# Tuning a minibinder for a Boletales lipid transfer protein

The target is a phosphatidylglycerol/phosphatidylinositol transfer protein from Boletales.

Target sequence: MKFSTLFALPVLATAALAQQILIKSPVAGSKVGEGSKITVEIERPDFQSSSQEVAVVIAMNMCRPTCFPGQSLGHILYNGPFNPQVPNPNPDHLQPFQNFTVQVPPGFMGNSVLTVTHVALIGAGPIAWMEEQNVTLVVL

Starting binder: MNEEEIVKLFASLFERLLEKVKSDSASEKTYQSFKEEFKEYYKGYSEEVQKKIDEAFDEIIKEELKKQ

All complexes here are computer models, so every binding outcome is a prediction rather than a measurement.

## 1. L17I

Q: Binder L17, in helix 1, packs against target V54, V119, L121 and A128. Would an L17I variant be predicted to beat the starting baseline?

A: Probably not; it would fall short. I17 keeps V54 and V119 but loses L121 and A128. Isoleucine branches close to the backbone, which may suit both the helix and this spot less well.

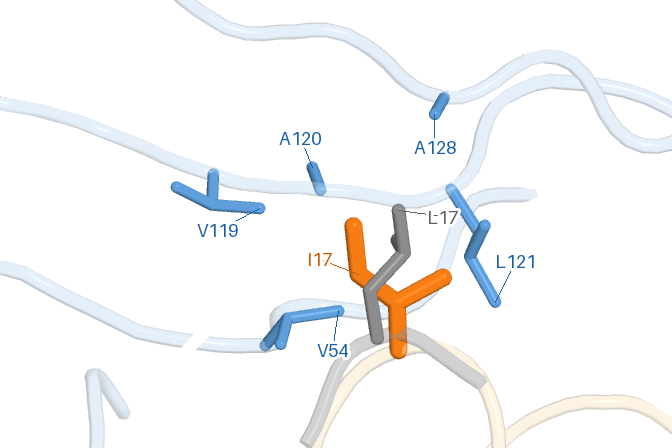
L17I near target V54, V119, L121 and A128, with the old side chain gray, the new one orange and target residues blue. Only one of the repeated predictions is pictured each time, with dashes for its possible hydrogen bonds; the text counts only contacts that most of the models share.

## 2. R16Q, S25L, E40Y

Q: Binder R16 hydrogen-bonds to target N79 and the G80 backbone, S25 grazes target A124–P126, and E40 has no steady contact. Is predicted binding stronger or weaker with R16Q, S25L and E40Y?

A: Much weaker. No reliable binding arrangement emerges, so there are no contacts to interpret, and no single substitution can be blamed.

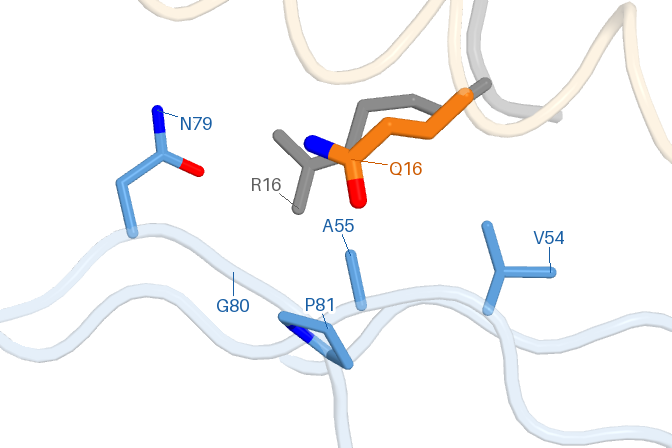
R16Q beside target N79 and G80.

## 3. F38Q

Q: In helix 2, binder F38 rests on target M130. Say we make F38Q: gain, loss or no real change in predicted binding?

A: Loss. Q38 only brushes target A128 and M130. A polar amide is probably a poor replacement for an aromatic ring against methionine's greasy side chain.

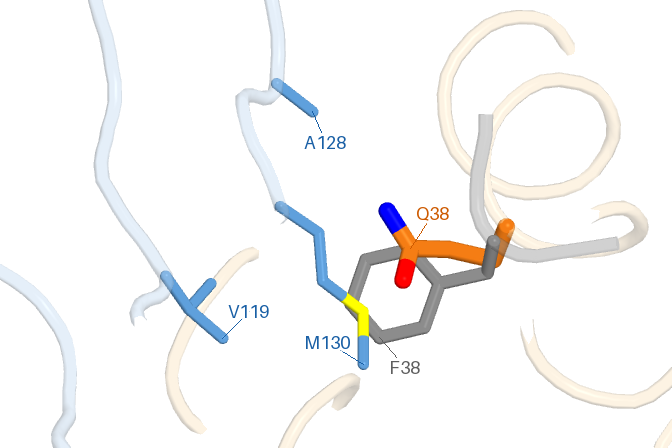
F38Q with target V119, A128 and M130.

## 4. L13W, F34K, F38L

Q: Binder L13 packs against target V57, F34 against L121 and P126–A128, and F38 against M130. Do the predictions make L13W, F34K and F38L worth pursuing together?

A: No, modelled binding is far worse. W13 adds target T117, V119 and M130. K34 keeps L121 and hydrogen-bonds to the P126 backbone, while L38 moves from M130 to A128. Crowding, a charge on a hydrophobic patch or the missing ring at 38 could each contribute.

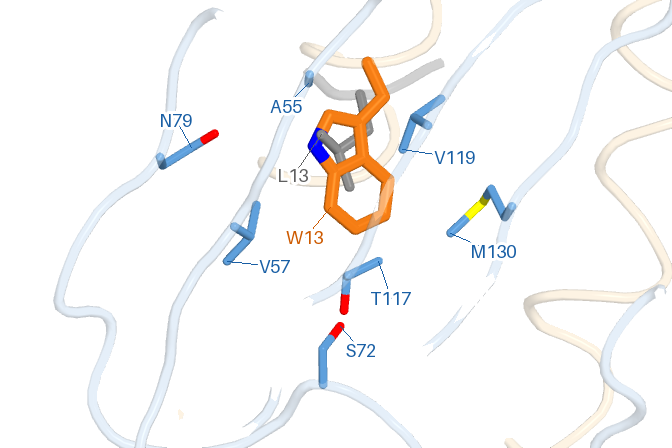
L13W among target V57, T117, V119 and M130.

## 5. L17A

Q: Binder L17 lies against target V54, V119, L121 and A128. What's the predicted verdict on L17A?

A: Favourable: binding improves, and L17A enters the baseline. A17 touches only V54, but binder F10 now packs against target M130, and binder K20 against target L121. Unlike isoleucine, alanine is small and favours helices, so it may let its neighbours settle onto the target.

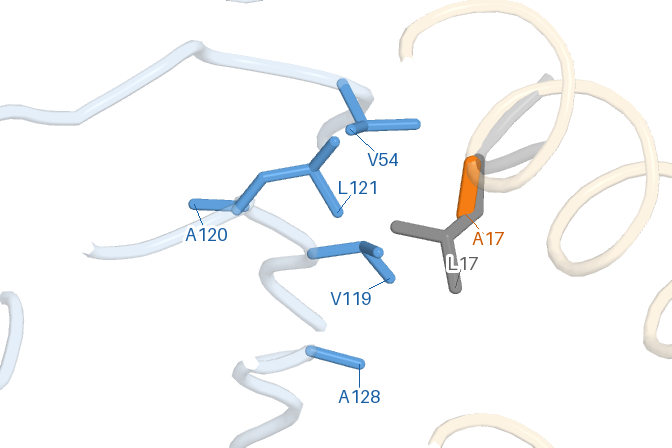
L17A facing target V54, V119, L121 and A128.

## 6. R16W

Q: In the new baseline, binder R16 hydrogen-bonds to target N79. Is complex formation predicted to be favoured or disfavoured by R16W?

A: Strongly disfavoured. The model finds no convincing placement for the binder. A bulky, rigid ring plausibly cannot stand in for a flexible polar side chain beside N79.

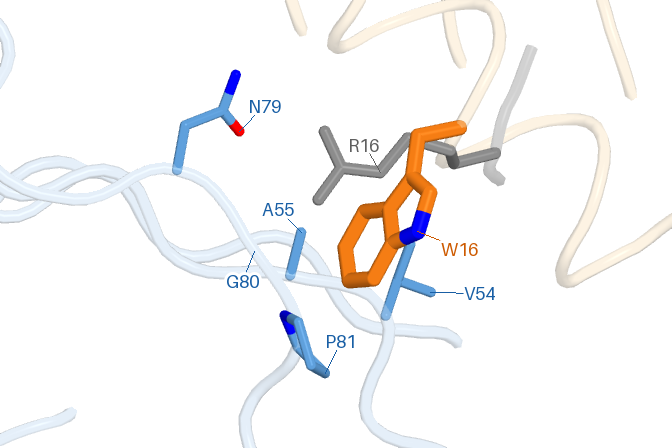
R16W near target N79 and G80.

## 7. F10W, R16Q, F34I

Q: Binder F10 touches target M130, R16 bonds to N79, and F34 covers L121 and P126–A128. If we built a variant with F10W, R16Q and F34I, should we expect it to beat the baseline?

A: Most likely, yes, and all three substitutions carry forward. W10 keeps M130 and Q16 keeps N79, while I34 only skims its patch. Binder M1, L9 and S12 gain contacts with target G74, V57 and N79, respectively. Better seating of helix 1 may explain the gain, though no substitution earns the credit alone.

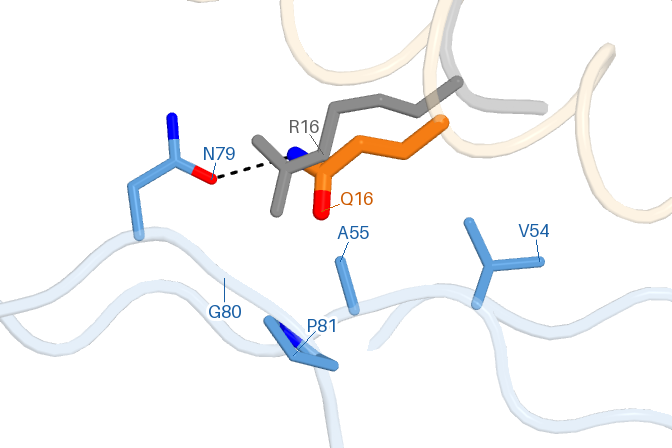
R16Q alongside target N79 and G80.

## 8. S25Q

Q: Binder S25, in a loop, just reaches target A124. Does S25Q make predicted binding stronger or weaker?

A: Neither; about equal, so S25 stays. Q25 hydrogen-bonds to the A124 backbone, but a bond at the rim may merely replace one to water.

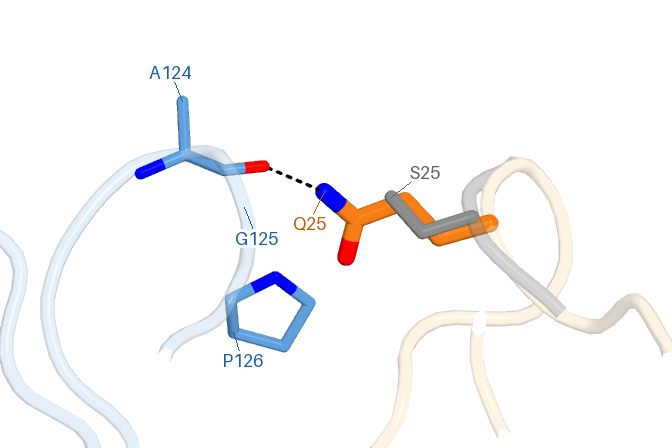
S25Q by target A124, G125 and P126.

## 9. Q32K

Q: Binder Q32, in helix 2, has no lasting target contact. Suppose we introduce Q32K: does the model show a gain, a loss or no real change?

A: No real change. K32 finds no partner either, so its charge probably has little to act on.

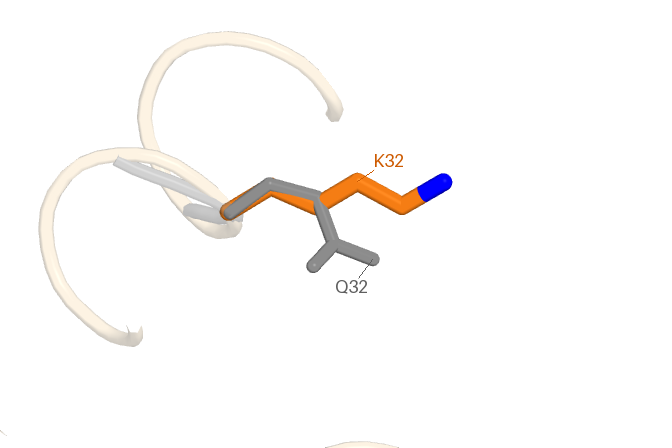
Q32K, with no target residue close enough to draw.

## 10. E40M

Q: Binder E40, also in helix 2, makes no consistent contact. Is E40M worth pursuing?

A: Not for binding, which is predicted to stay about the same. M40 also stays off the target, and a hydrophobic side chain presumably needs something to pack against.

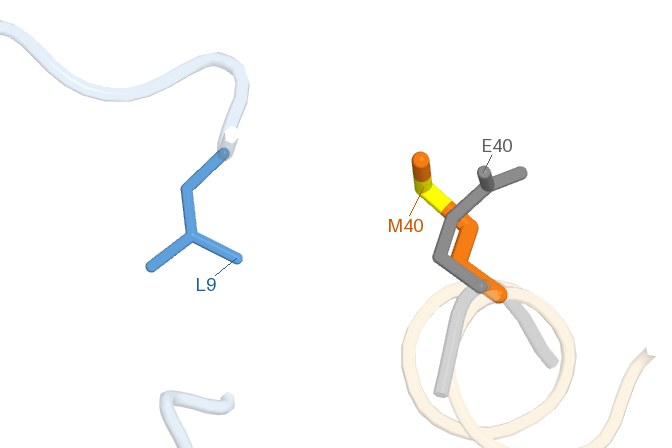
E40M with the target's L9.

## 11. K22R

Q: Binder K22, in a loop, grazes target Q52. What's the model's verdict on K22R?

A: Neutral. R22 has no steady contact. Binder M1 gains a backbone hydrogen bond to target S72 while binder L13 loses target V57, shifts that may offset each other.

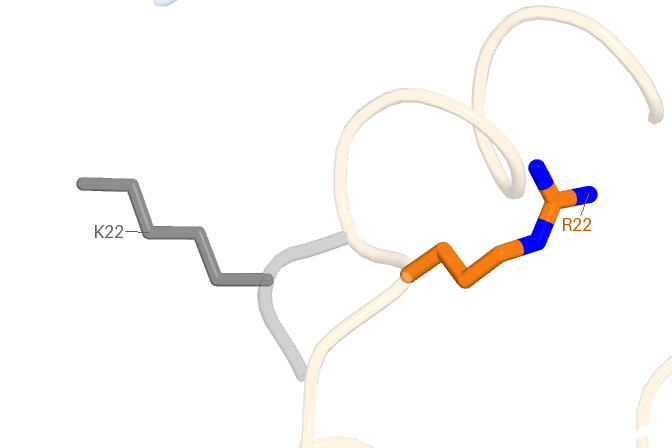
K22R, with the old binder laid onto the new pose and no target residue close enough to draw.

## 12. W10F, Q16R, E40K

Q: Binder W10 packs against target M130, Q16 bonds to N79, and E40 has no steady partner. Do W10F, Q16R and E40K together favour or disfavour the predicted complex?

A: They disfavour it. F10 only brushes M130, R16 bonds to N79 and the G80 backbone, and K40 remains unengaged. The contacts that binder M1, L9 and S12 gained in design 7 disappear. This suggests that W10, Q16 or both help seat helix 1, although E40K may also contribute.

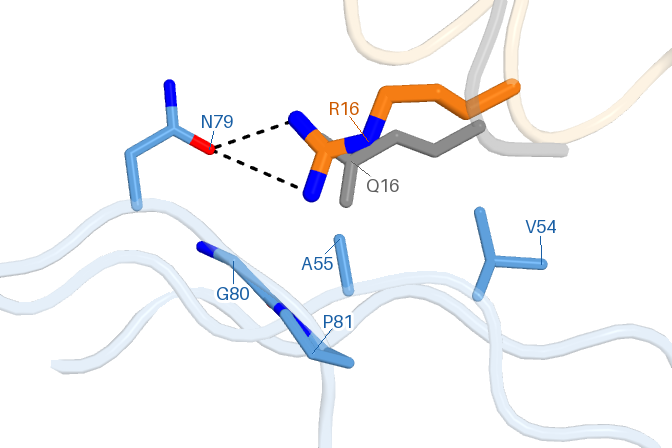
Q16R next to target N79 and G80.

## 13. E64Q

Q: Binder E64, in helix 3, has no regular contact with the target. Would an E64Q variant be expected to outdo the baseline?

A: Probably not; they'd be even. Q64 is likewise out of contact, so removing the charge seems to matter little.

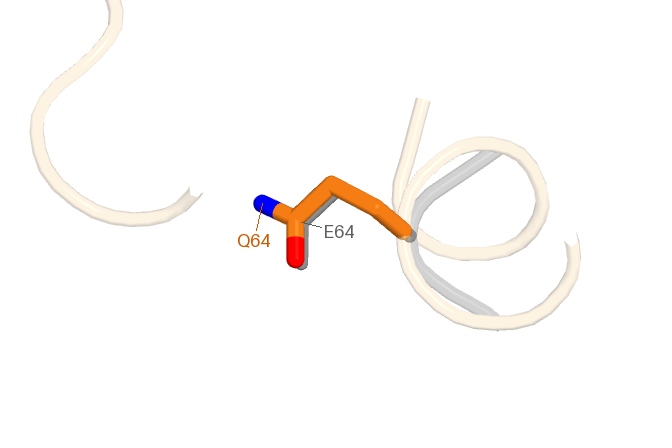
E64Q, with no target residue near enough to show.

## 14. L9V

Q: Binder L9, in helix 1, packs against target V57. Which word fits predicted binding after L9V: stronger or weaker?

A: Weaker, by a wide margin. V9 touches target L73 instead. Binder S12 and Q16 lose their hydrogen bonds to target N79, and binder M1 loses target G74. The shorter, branched valine probably cannot reach V57 with the helix in its previous position.

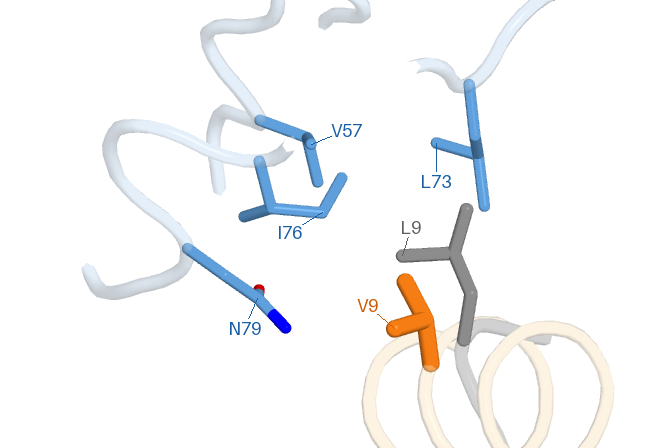
L9V among target V57, L73, I76 and N79.

## 15. K20R

Q: Binder K20, in helix 1, leans on target V54. Say we engineer in K20R: predicted gain, loss or no real change?

A: No real change, so K20 stays. R20 keeps V54 and adds a hydrogen bond to the target's E53 backbone. The packing both long side chains provide may be what counts.

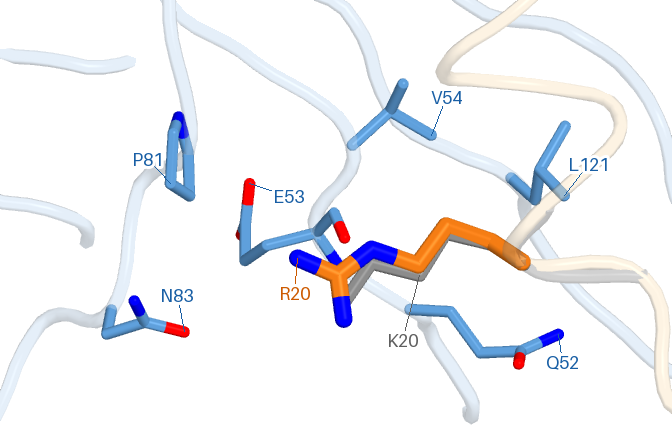
K20R near target Q52, E53 and V54.

## 16. M1K, Y42F, Y45W

Q: Binder M1 packs against target G74 and I76, Y42 has no steady contact, and Y45 brushes target Q71. Are M1K, Y42F and Y45W worth pursuing as a set?

A: No, predicted binding is much worse, and the binder shifts position. W45 packs against Q71, but neither K1 nor F42 holds a contact, and binder S12 loses target N79. Losing methionine's hydrophobic anchor is a plausible cause, though it is not tested alone.

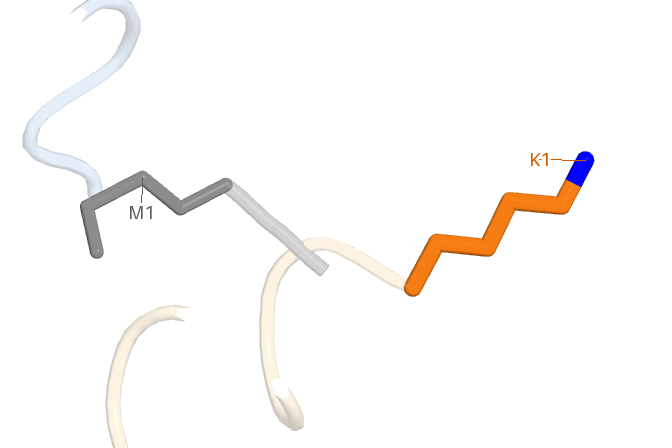
M1K, with the old binder laid onto the new pose and no target residue close enough to draw.

## 17. E3D

Q: Binder E3, early in helix 1, has no stable target contact. What verdict do the predictions give E3D?

A: Neutral, with binding essentially unchanged. D3 keeps the charge and also lacks a partner, so the target probably sees little difference.

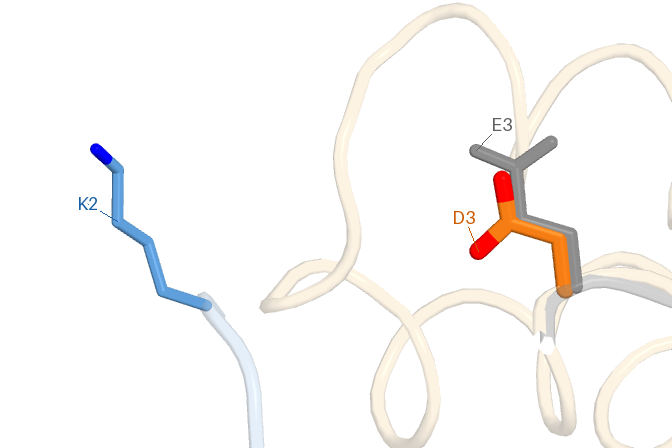
E3D with the target's K2.

## 18. E37D

Q: Binder E37, in helix 2, packs against target I127 and A128 and hydrogen-bonds to the A128 backbone. Does E37D favour or disfavour complex formation in the model?

A: It favours it, and E37D joins the baseline. D37 keeps the same contacts, while binder Y41 gains packing against target W129. The shorter side chain may draw helix 2 closer to this strand or hold the bond with less flexibility.

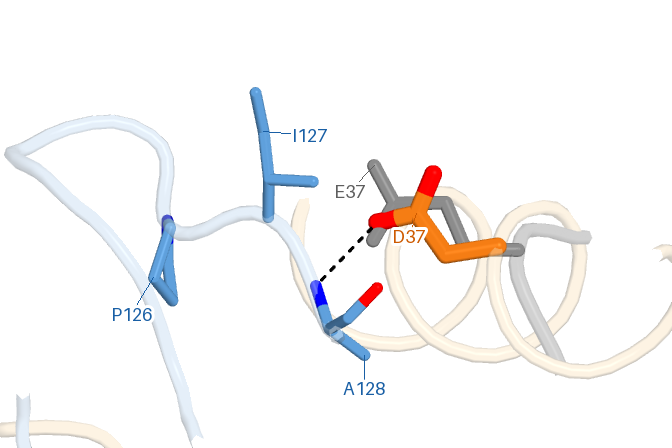
E37D against target P126, I127 and A128.

## What this target wants

The best design is number 18, which carries F10W, R16Q, L17A, F34I and E37D. It is predicted to bind far better than the starting binder, with a confidently modelled interface.

Final binder: MNEEEIVKLWASLFEQALEKVKSDSASEKTYQSIKEDFKEYYKGYSEEVQKKIDEAFDEIIKEELKKQ

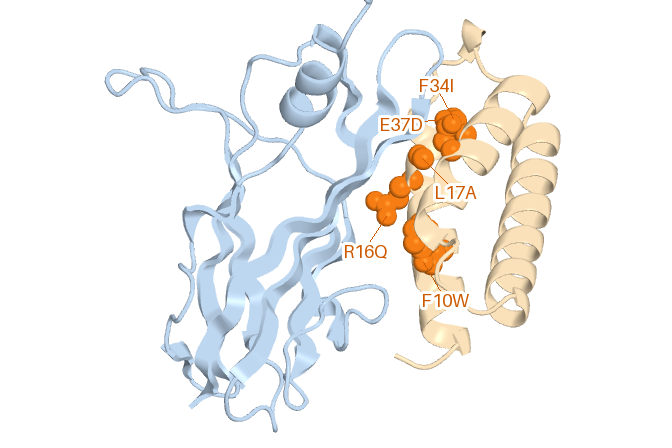
The whole final complex, with the target pale blue, the binder pale orange and side chains that differ from the start as orange spheres.

Along helix 1, the predictions favour hydrophobic packing with a polar edge. Binder L9 and L13 cover target V57, L13 also reaches V119, and W10 meets target M130. Binder S12 and Q16 hydrogen-bond to target N79, though Q16 and W10 are supported only as part of a group. Position 17 does best with a small alanine against target V54, where either lysine or arginine at 20 also packs. Just ahead of the helix, binder M1 rests on target G74 and I76.

Along helix 2, they favour a short acidic D37 bonded to the target's A128 backbone, with aromatic F38 and Y41 around target M130. Binder G44 and Y45 then meet target Q71.

The predictions argue against valine at binder position 9, tryptophan at 16, isoleucine at 17 and glutamine at 38. Added hydrogen bonds at 20 and 25 bring no clear benefit, nor do the single substitutions at 3, 22, 32, 40 and 64. Overall, the models favour side chains sized to let both helices sit well on the target's strands, even when that means a smaller residue.